# Designing a nanobody against a carbon-nitrogen hydrolase family protein

The target is a carbon-nitrogen hydrolase family protein from Actinomycetes.

Target sequence: MSGYGRVGLSICYDAWFPEHSRHLAWMGAELVLNVVQTPTNDRVQEVVISQANAIVNQNFVASVNAAGPHGVGRSLLVDPEGRVRISATGPEDATLVDVIDLDQVANVRQHGTAGVTRPWDQFAENDDTIPLPLYAGQLDPRLWRQTNSPSTPTNLSTAPA

Starting nanobody, numbered sequentially along the chain: QVQLVESGGGLVQPGGSLRLSCAASGSISDYYSMGWYRQAPGKQRELVAHIILGVLLIYADSVKGRFTISRDNAKNTVYLQMNSLKPEDTAVYYCNEVSQLDGYYLRFGEDDEDSWGQGTQVTVSS

The two are predicted to dock like this:
């Protein structure tokens, strides 16, 4: 089933809210495509935000910014460890082309960077929730396992109501 | 409802090339994603290549460096150029488009509610 991957869509300032990128990861996105039209030097911040979103959700992020004159370009693709795989260096029209292995998402989440950074895999090892009082909600590992258990039909894929 | 018509399949020797075409009845600039899957006998259908929002190209690991997806918006057509073909590329190749989202994301091959072509056979055999 999941050999195809799932792509989350993020528009403009959505990427500035960690909650949006986190939501996409929790819905099973393995790559988040953020489409923006940024004409100013805050593109420098958006590049950093793209890398941060990839790191904290351990998924790919593609940030595509309009070329000149409506944007300043600098589109990029970031891997689940925050490394930039490909980037446009300036405001010229560019098409980003890369061949990615979406199994890298599962691999990084399972094994971590340097063999240690596995926060989502460790979070999902039991049913303990993390309260989020600001949102009157919680992080529930049963939901994470349900949406991020790709093709293993014998997993605990059903969350209780 | 989008209609998708594939062409360009056939029999080819190993090392050969084929170019698949998928013509769409609507404007392909309106689709979130469009591309190709394949299914060999006895195997599950697998993604080959997709173009997402016209800006991001995705390829299966098994075809990288050999296959190229492209599109021509004026002709409402997506192409799959297949070079250095191998016997393991033998399959029925399906064109697929995604014009609806589930929430904020695209699902590839998880549901059959997306539009699909009827498929075109590619056979790589000596």
């Amino acid at each position: 089933m999941s050999g195809y991957g799932r792509v989350g869509l993020s528009i403009c300032y959505d990427a500035w809210f960690p909650e949006h990128s986190r939501h996409l990861a929790w819905m099973g996105a393995e790559l988040v495509l953020n489409v923006v039209q940024t004409p100013t030097n805050d593109r420098v911040q958006e590049v950093v935000i793209s890398q941060a979103n990839a790191i904290v959700n351990q998924n790919f992020v593609a940030s595509v910014n309009a070329a000149g004159p409506h944007g300043v370009g600098r589109s990029l693709l970031v891997d689940p460890e925050g490394r930039v795989r490909i980037s446009a260096t300036g405001p010229e029209d560019a098409t980003l082309v890369d061949v990615i292995d979406l199994d890298q998402v599962a691999n990084v989440r399972q094994h971590g960077t340097a063999g240690v950074t596995r926060p989502w895999d460790q979070f999902a090892e039991n049913d303990d929730t993390i309260p989020l009082p600001l949102y009157a909600g919680q992080l529930d590992p049963r939901l994470w396992r349900q949406t991020n258990s790709p093709s293993t039909p014998t997993n605990l894929s059903t969350a209780p109501a | 409802q989008v209609q998708l018509v594939e062409s360009g399949g056939g029999l080819v020797q190993p090392g050969g090339s084929l170019r698949l075409s998928c013509a769409a009845s609507g404007s392909i600039s309106d689709y979130y994603s469009m591309g190709w899957y394949r299914q060999a006998p006895g195997k599950q259908r697998e993604l080959v290549a997709h173009i997402i929002l016209g800006v991001l190209l995705i390829y299966a690991d098994s075809v990288k460096g050999r296959f190229t997806i492209s599109r021509d918006n004026a002709k409402n057509t997506v192409y799959l150029q297949m070079n250095s073909l191998k016997p393991e590329d033998t399959a029925v190749y399906y064109c697929n488009e995604v014009s609806q989202l589930d929430g904020y994301y695209l699902r590839f091959g998880e549901d059959d509610e997306d539009s699909w072509g009827q498929g075109t056979q590619v056979t790589v055999s000596s």

All structures and binding changes here are computed predictions, not laboratory observations.

## CDR3 and CDR2 side chains

Problem: Which direction does predicted binding move with Y to W at position 104 and E to P at 110, both in CDR3?

Solution: Nowhere; it stays about flat. W104 keeps the backbone hydrogen bond to target L9 and reaches target H20 and H23, while P110 forfeits a salt bridge to target R6. Gain and loss may cancel. The starting design stays.

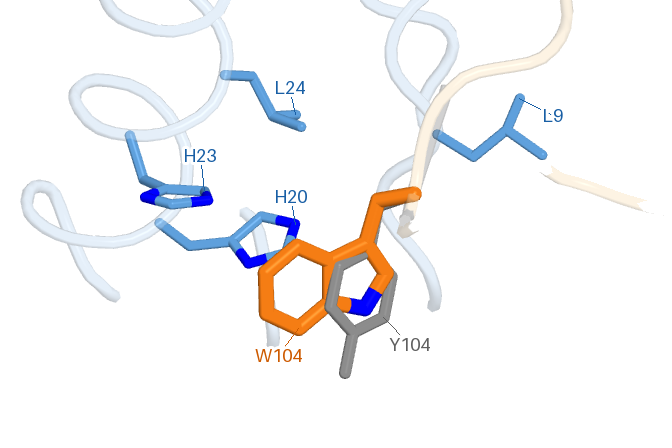
Y to W at 104 near target L9, H20 and H23, with the old side chain gray, the new orange and the target blue. In every panel, a dashed line is a polar contact in that particular model; some don't hold up in repeat predictions, and the text doesn't count them.

Problem: What would you expect from L to I at position 57 in CDR2?

Solution: Expect weaker binding, likely. L57 rested against target V97, but the variant cannot be placed reliably, so the cause is unclear.

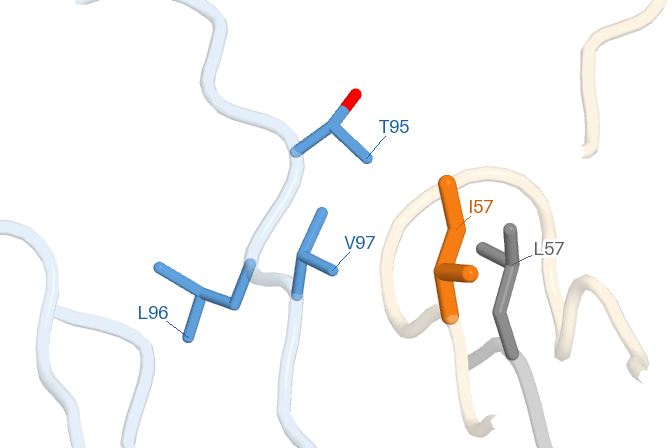
L to I at 57 near target T95, L96 and V97.

Problem: How would you summarise the effect of L to I at position 56 with Y to I at 104?

Solution: Reduced predicted binding. L56 touched target L33 and A62, and Y104 hydrogen-bonded to the backbone of target L9. Isoleucine branches close to the backbone, which could disturb either site, but no trustworthy structure emerges.

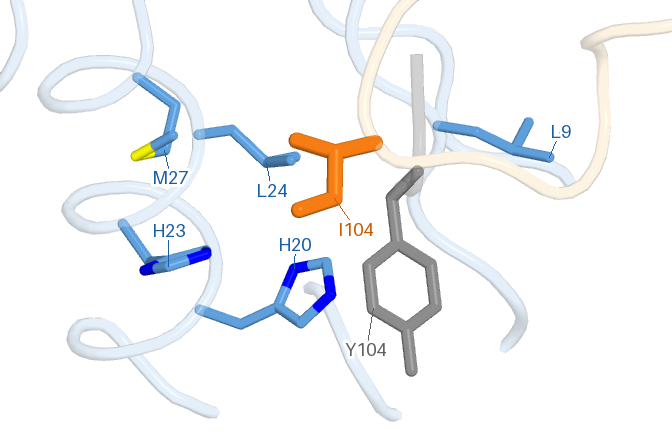
Y to I at 104 near target L9, H23 and M27.

Problem: Do I to T at position 58 and L to F at 106 make a better binder?

Solution: No, a worse one is predicted. I58 had no lasting contact, whereas L106 lay against target V7 and paired with its backbone. Phenylalanine may be too bulky there, though the variant's placement is uncertain.

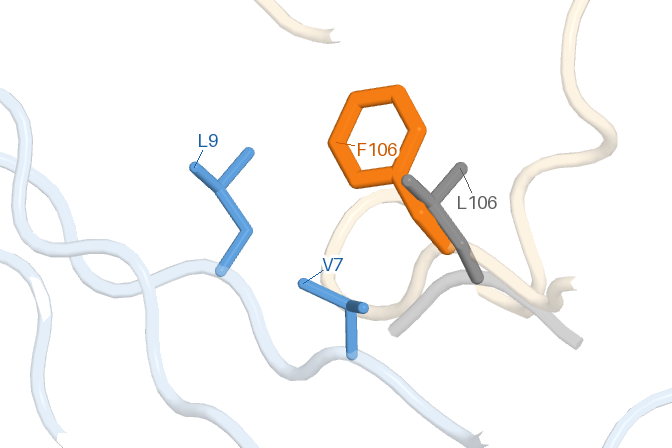
L to F at 106 near target V7 and L9.

Problem: With L to Y at position 57 and E to D at 110, is binding predicted to be less or more avid?

Solution: Less avid. The mutations enlarge the side chain beside target V97 and shorten the one reaching target R6. Without a dependable structure, neither can be blamed.

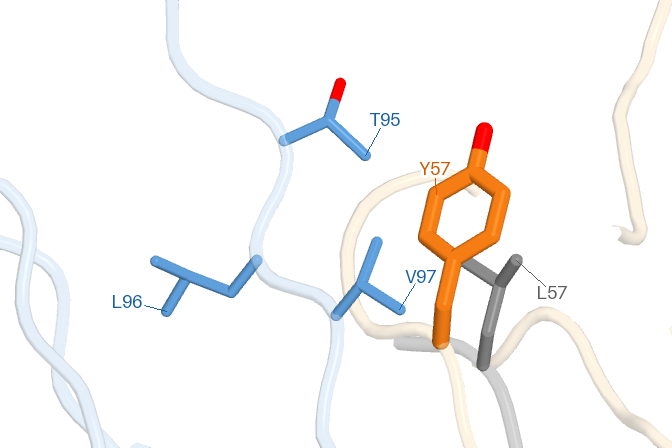
L to Y at 57 near target T95, L96 and V97.

## The target's strands and neighbouring helix

Problem: Which way does predicted binding move with Y to I at position 105 and L to V at 106?

Solution: Sharply upward. I105 gives up tyrosine's contact with target G8 and hydrogen bond to target M27, but still touches target R6 and M27 and adds L24 on the helix. V106 keeps its backbone bond to target V7, and its side chain now meets target L9. Both residues favor strand geometry, which plausibly suits pairing with a target strand. The pair enters the best design so far.

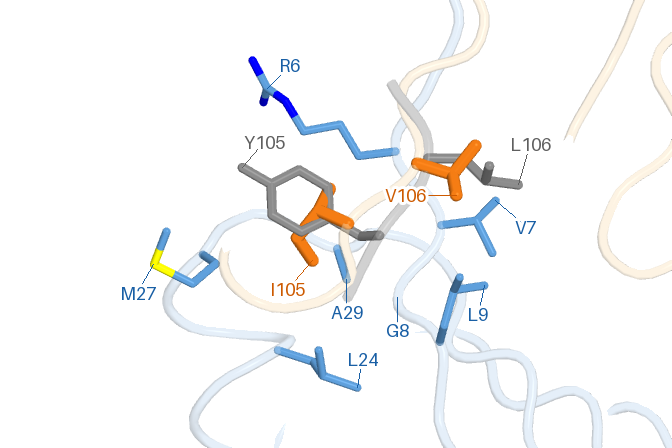
Y to I at 105 and L to V at 106 near target V7, L9, L24 and M27.

Problem: What would you expect from Y to R at position 31 in CDR1 and I to W at 52 in CDR2?

Solution: Expect weaker binding, likely. Position 31 has no stable contact either way. W52 still touches target V7 and L33, but binder V55 and L56 leave target L33 for L96, and binder L53 loses target L9. The large ring may push CDR2 off its hydrophobic patch.

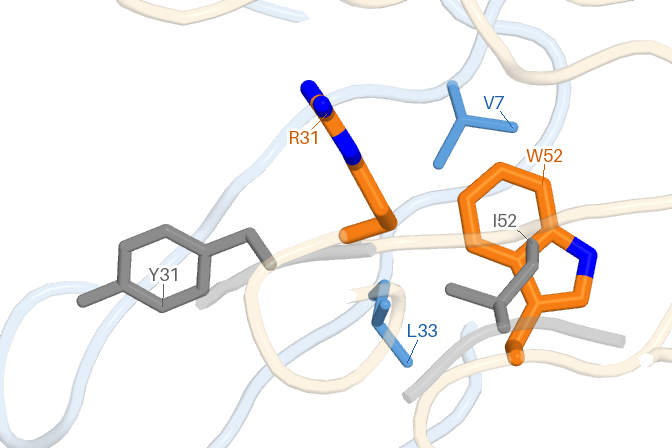
I to W at 52 and Y to R at 31, with target V7 and L33 and the old binder laid onto the new pose.

Problem: How would you summarise the effect of L to I at position 57 with F to L at 108?

Solution: Enhanced predicted binding. Position 57 now has no stable contact with either side chain. L108 sheds phenylalanine's contacts with target V7 and L102, but stays against target Y4 and extends the backbone pairing from target G5 to Y4. Binder E110 also bridges to target R6. Longer strand pairing is a plausible cause, though neither mutation is isolated here. Both are kept.

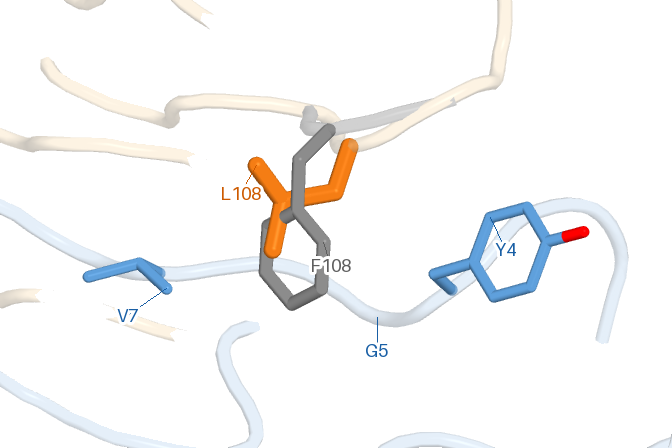
F to L at 108 near target Y4, G5 and V7, with the old binder laid onto the new pose.

Problem: Do R to Q at position 107 and L to S at 108 make a better binder?

Solution: No, a worse one is predicted. Q107 removes a positive charge beside target R6 but only grazes target Y4, and S108 loses the backbone pairing. Framework Y37 and L47 also release target Y4, and binder E110 loses its salt bridge. Serine may be too small and polar to hold this end down.

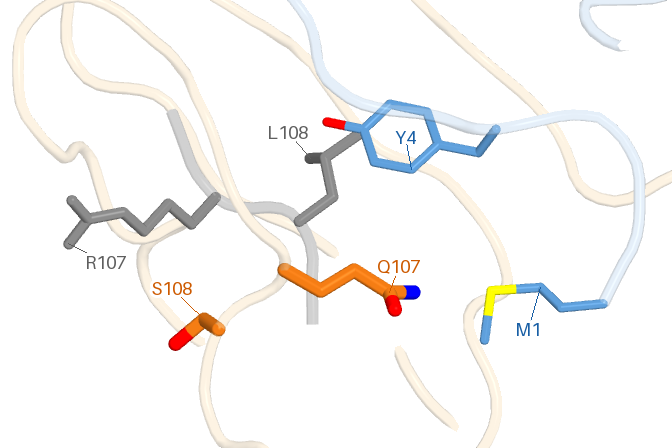
R to Q at 107 and L to S at 108 near target M1 and Y4, with the old binder laid onto the new pose.

Problem: With V to W at position 55, is binding predicted to be less or more avid than for the best design so far?

Solution: Far less avid. V55 nestled against target L33 and V64, whereas W55 moves to target L77, L96 and D98. Binder I52 loses target V7, and binder L53 loses target L9. Tryptophan apparently cannot fit valine's site, and the new contacts do not compensate.

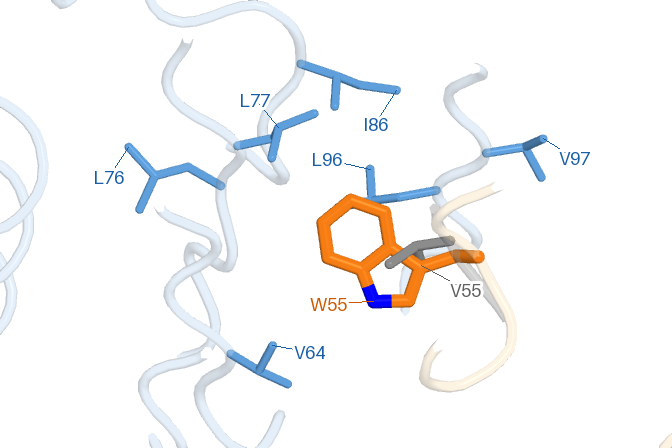
V to W at 55 near target V64, L77 and L96, with the old binder laid onto the new pose.

## Around target R6 and the CDR2 patch

Problem: Which direction does predicted binding move with Y to L at position 104 and R to D at 107?

Solution: It stays about level. L104 keeps the backbone bond to target L9 and adds target L24 and M27. D107 turns repulsion into a salt bridge with target R6, but binder E110 loses its own, so one bridge may merely replace another. Neither mutation is kept.

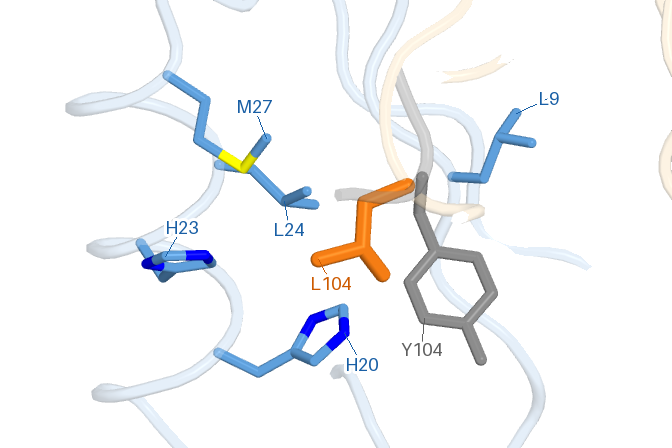
Y to L at 104 near target L9, L24 and M27.

Problem: What would you expect from E to Y at position 110?

Solution: Expect roughly unchanged binding. Y110 loses the salt bridge to target R6 and settles nowhere else, suggesting that the bridge contributes little. E110 stays.

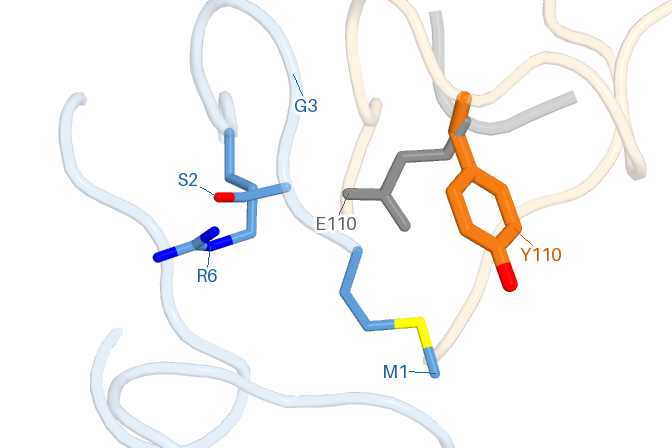
E to Y at 110 near target S2, G3 and R6.

Problem: How would you summarise the effect of L to V at position 56 with R to K at 107?

Solution: Reduced predicted binding. V56 still touches target L33, and K107 still sets a positive charge against target R6. These unchanged contacts do not explain the drop.

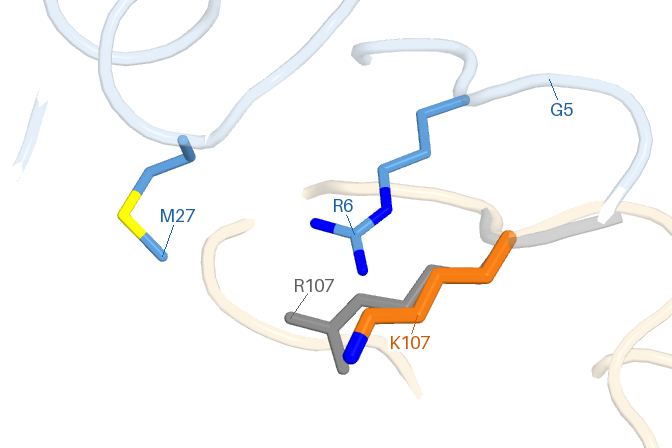
R to K at 107 near target G5, R6 and M27.

Problem: Does L to Y at position 56 make a better binder?

Solution: No, a worse one is predicted. Y56 adds target L31 to L33, but binder V55 loses target L33. Since isoleucine and valine here also appeared in poorer variants, leucine's particular shape may matter.

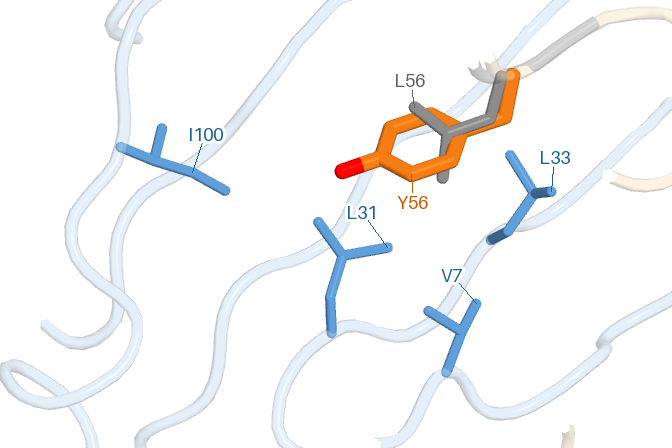
L to Y at 56 near target V7, L31 and L33.

Problem: With Y to V at position 59 in CDR2, is binding predicted to be less or more avid?

Solution: More avid, and the mutation is kept. Neither side chain holds a contact with the target, so the interface offers no explanation.

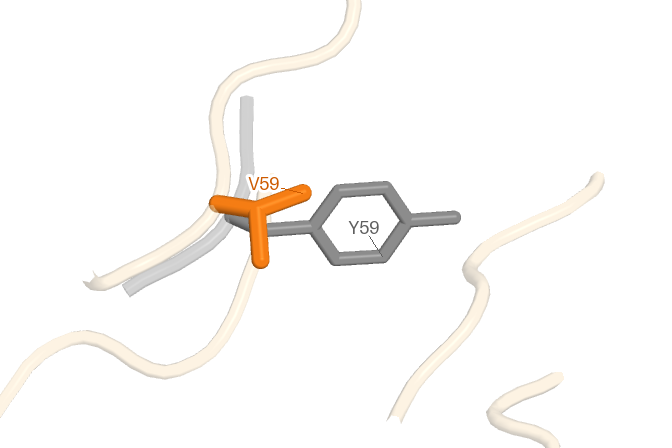
Y to V at 59, with no target residue close enough to draw.

## The whole interface

The best design overall carries I57, V59, I105, V106 and L108. It is predicted to bind far better than the start, with a confidently modelled interface.

Final sequence: QVQLVESGGGLVQPGGSLRLSCAASGSISDYYSMGWYRQAPGKQRELVAHIILGVLIIVADSVKGRFTISRDNAKNTVYLQMNSLKPEDTAVYYCNEVSQLDGYIVRLGEDDEDSWGQGTQVTVSS

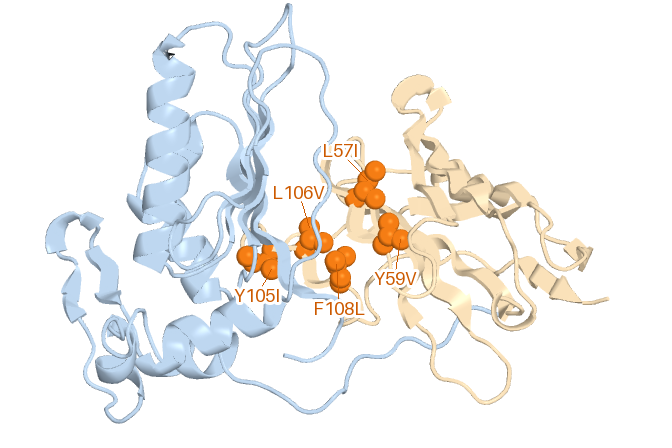
The final complex, with the target pale blue, the binder pale orange and the mutated side chains as orange spheres.

The predictions favor a CDR3 that pairs with the target's strand, through backbone bonds from binder positions 104, 106 and 108 to target L9, V7, G5 and Y4. They favor compact hydrophobic side chains along it: isoleucine at 105 against target L24 and M27, valine at 106 against target L9, and leucine at 108 against target Y4, which framework Y37 and L47 also hold. In CDR2, aliphatic I52, L53, V55 and L56 cover the patch around target L33.

Position 104 appears to tolerate tryptophan or leucine, and a salt bridge to target R6 seems optional. The predictions argue against large aromatics at 55 and 56 and, less certainly because those mutations came in pairs, against aromatics at 52 and 106 or serine at 108.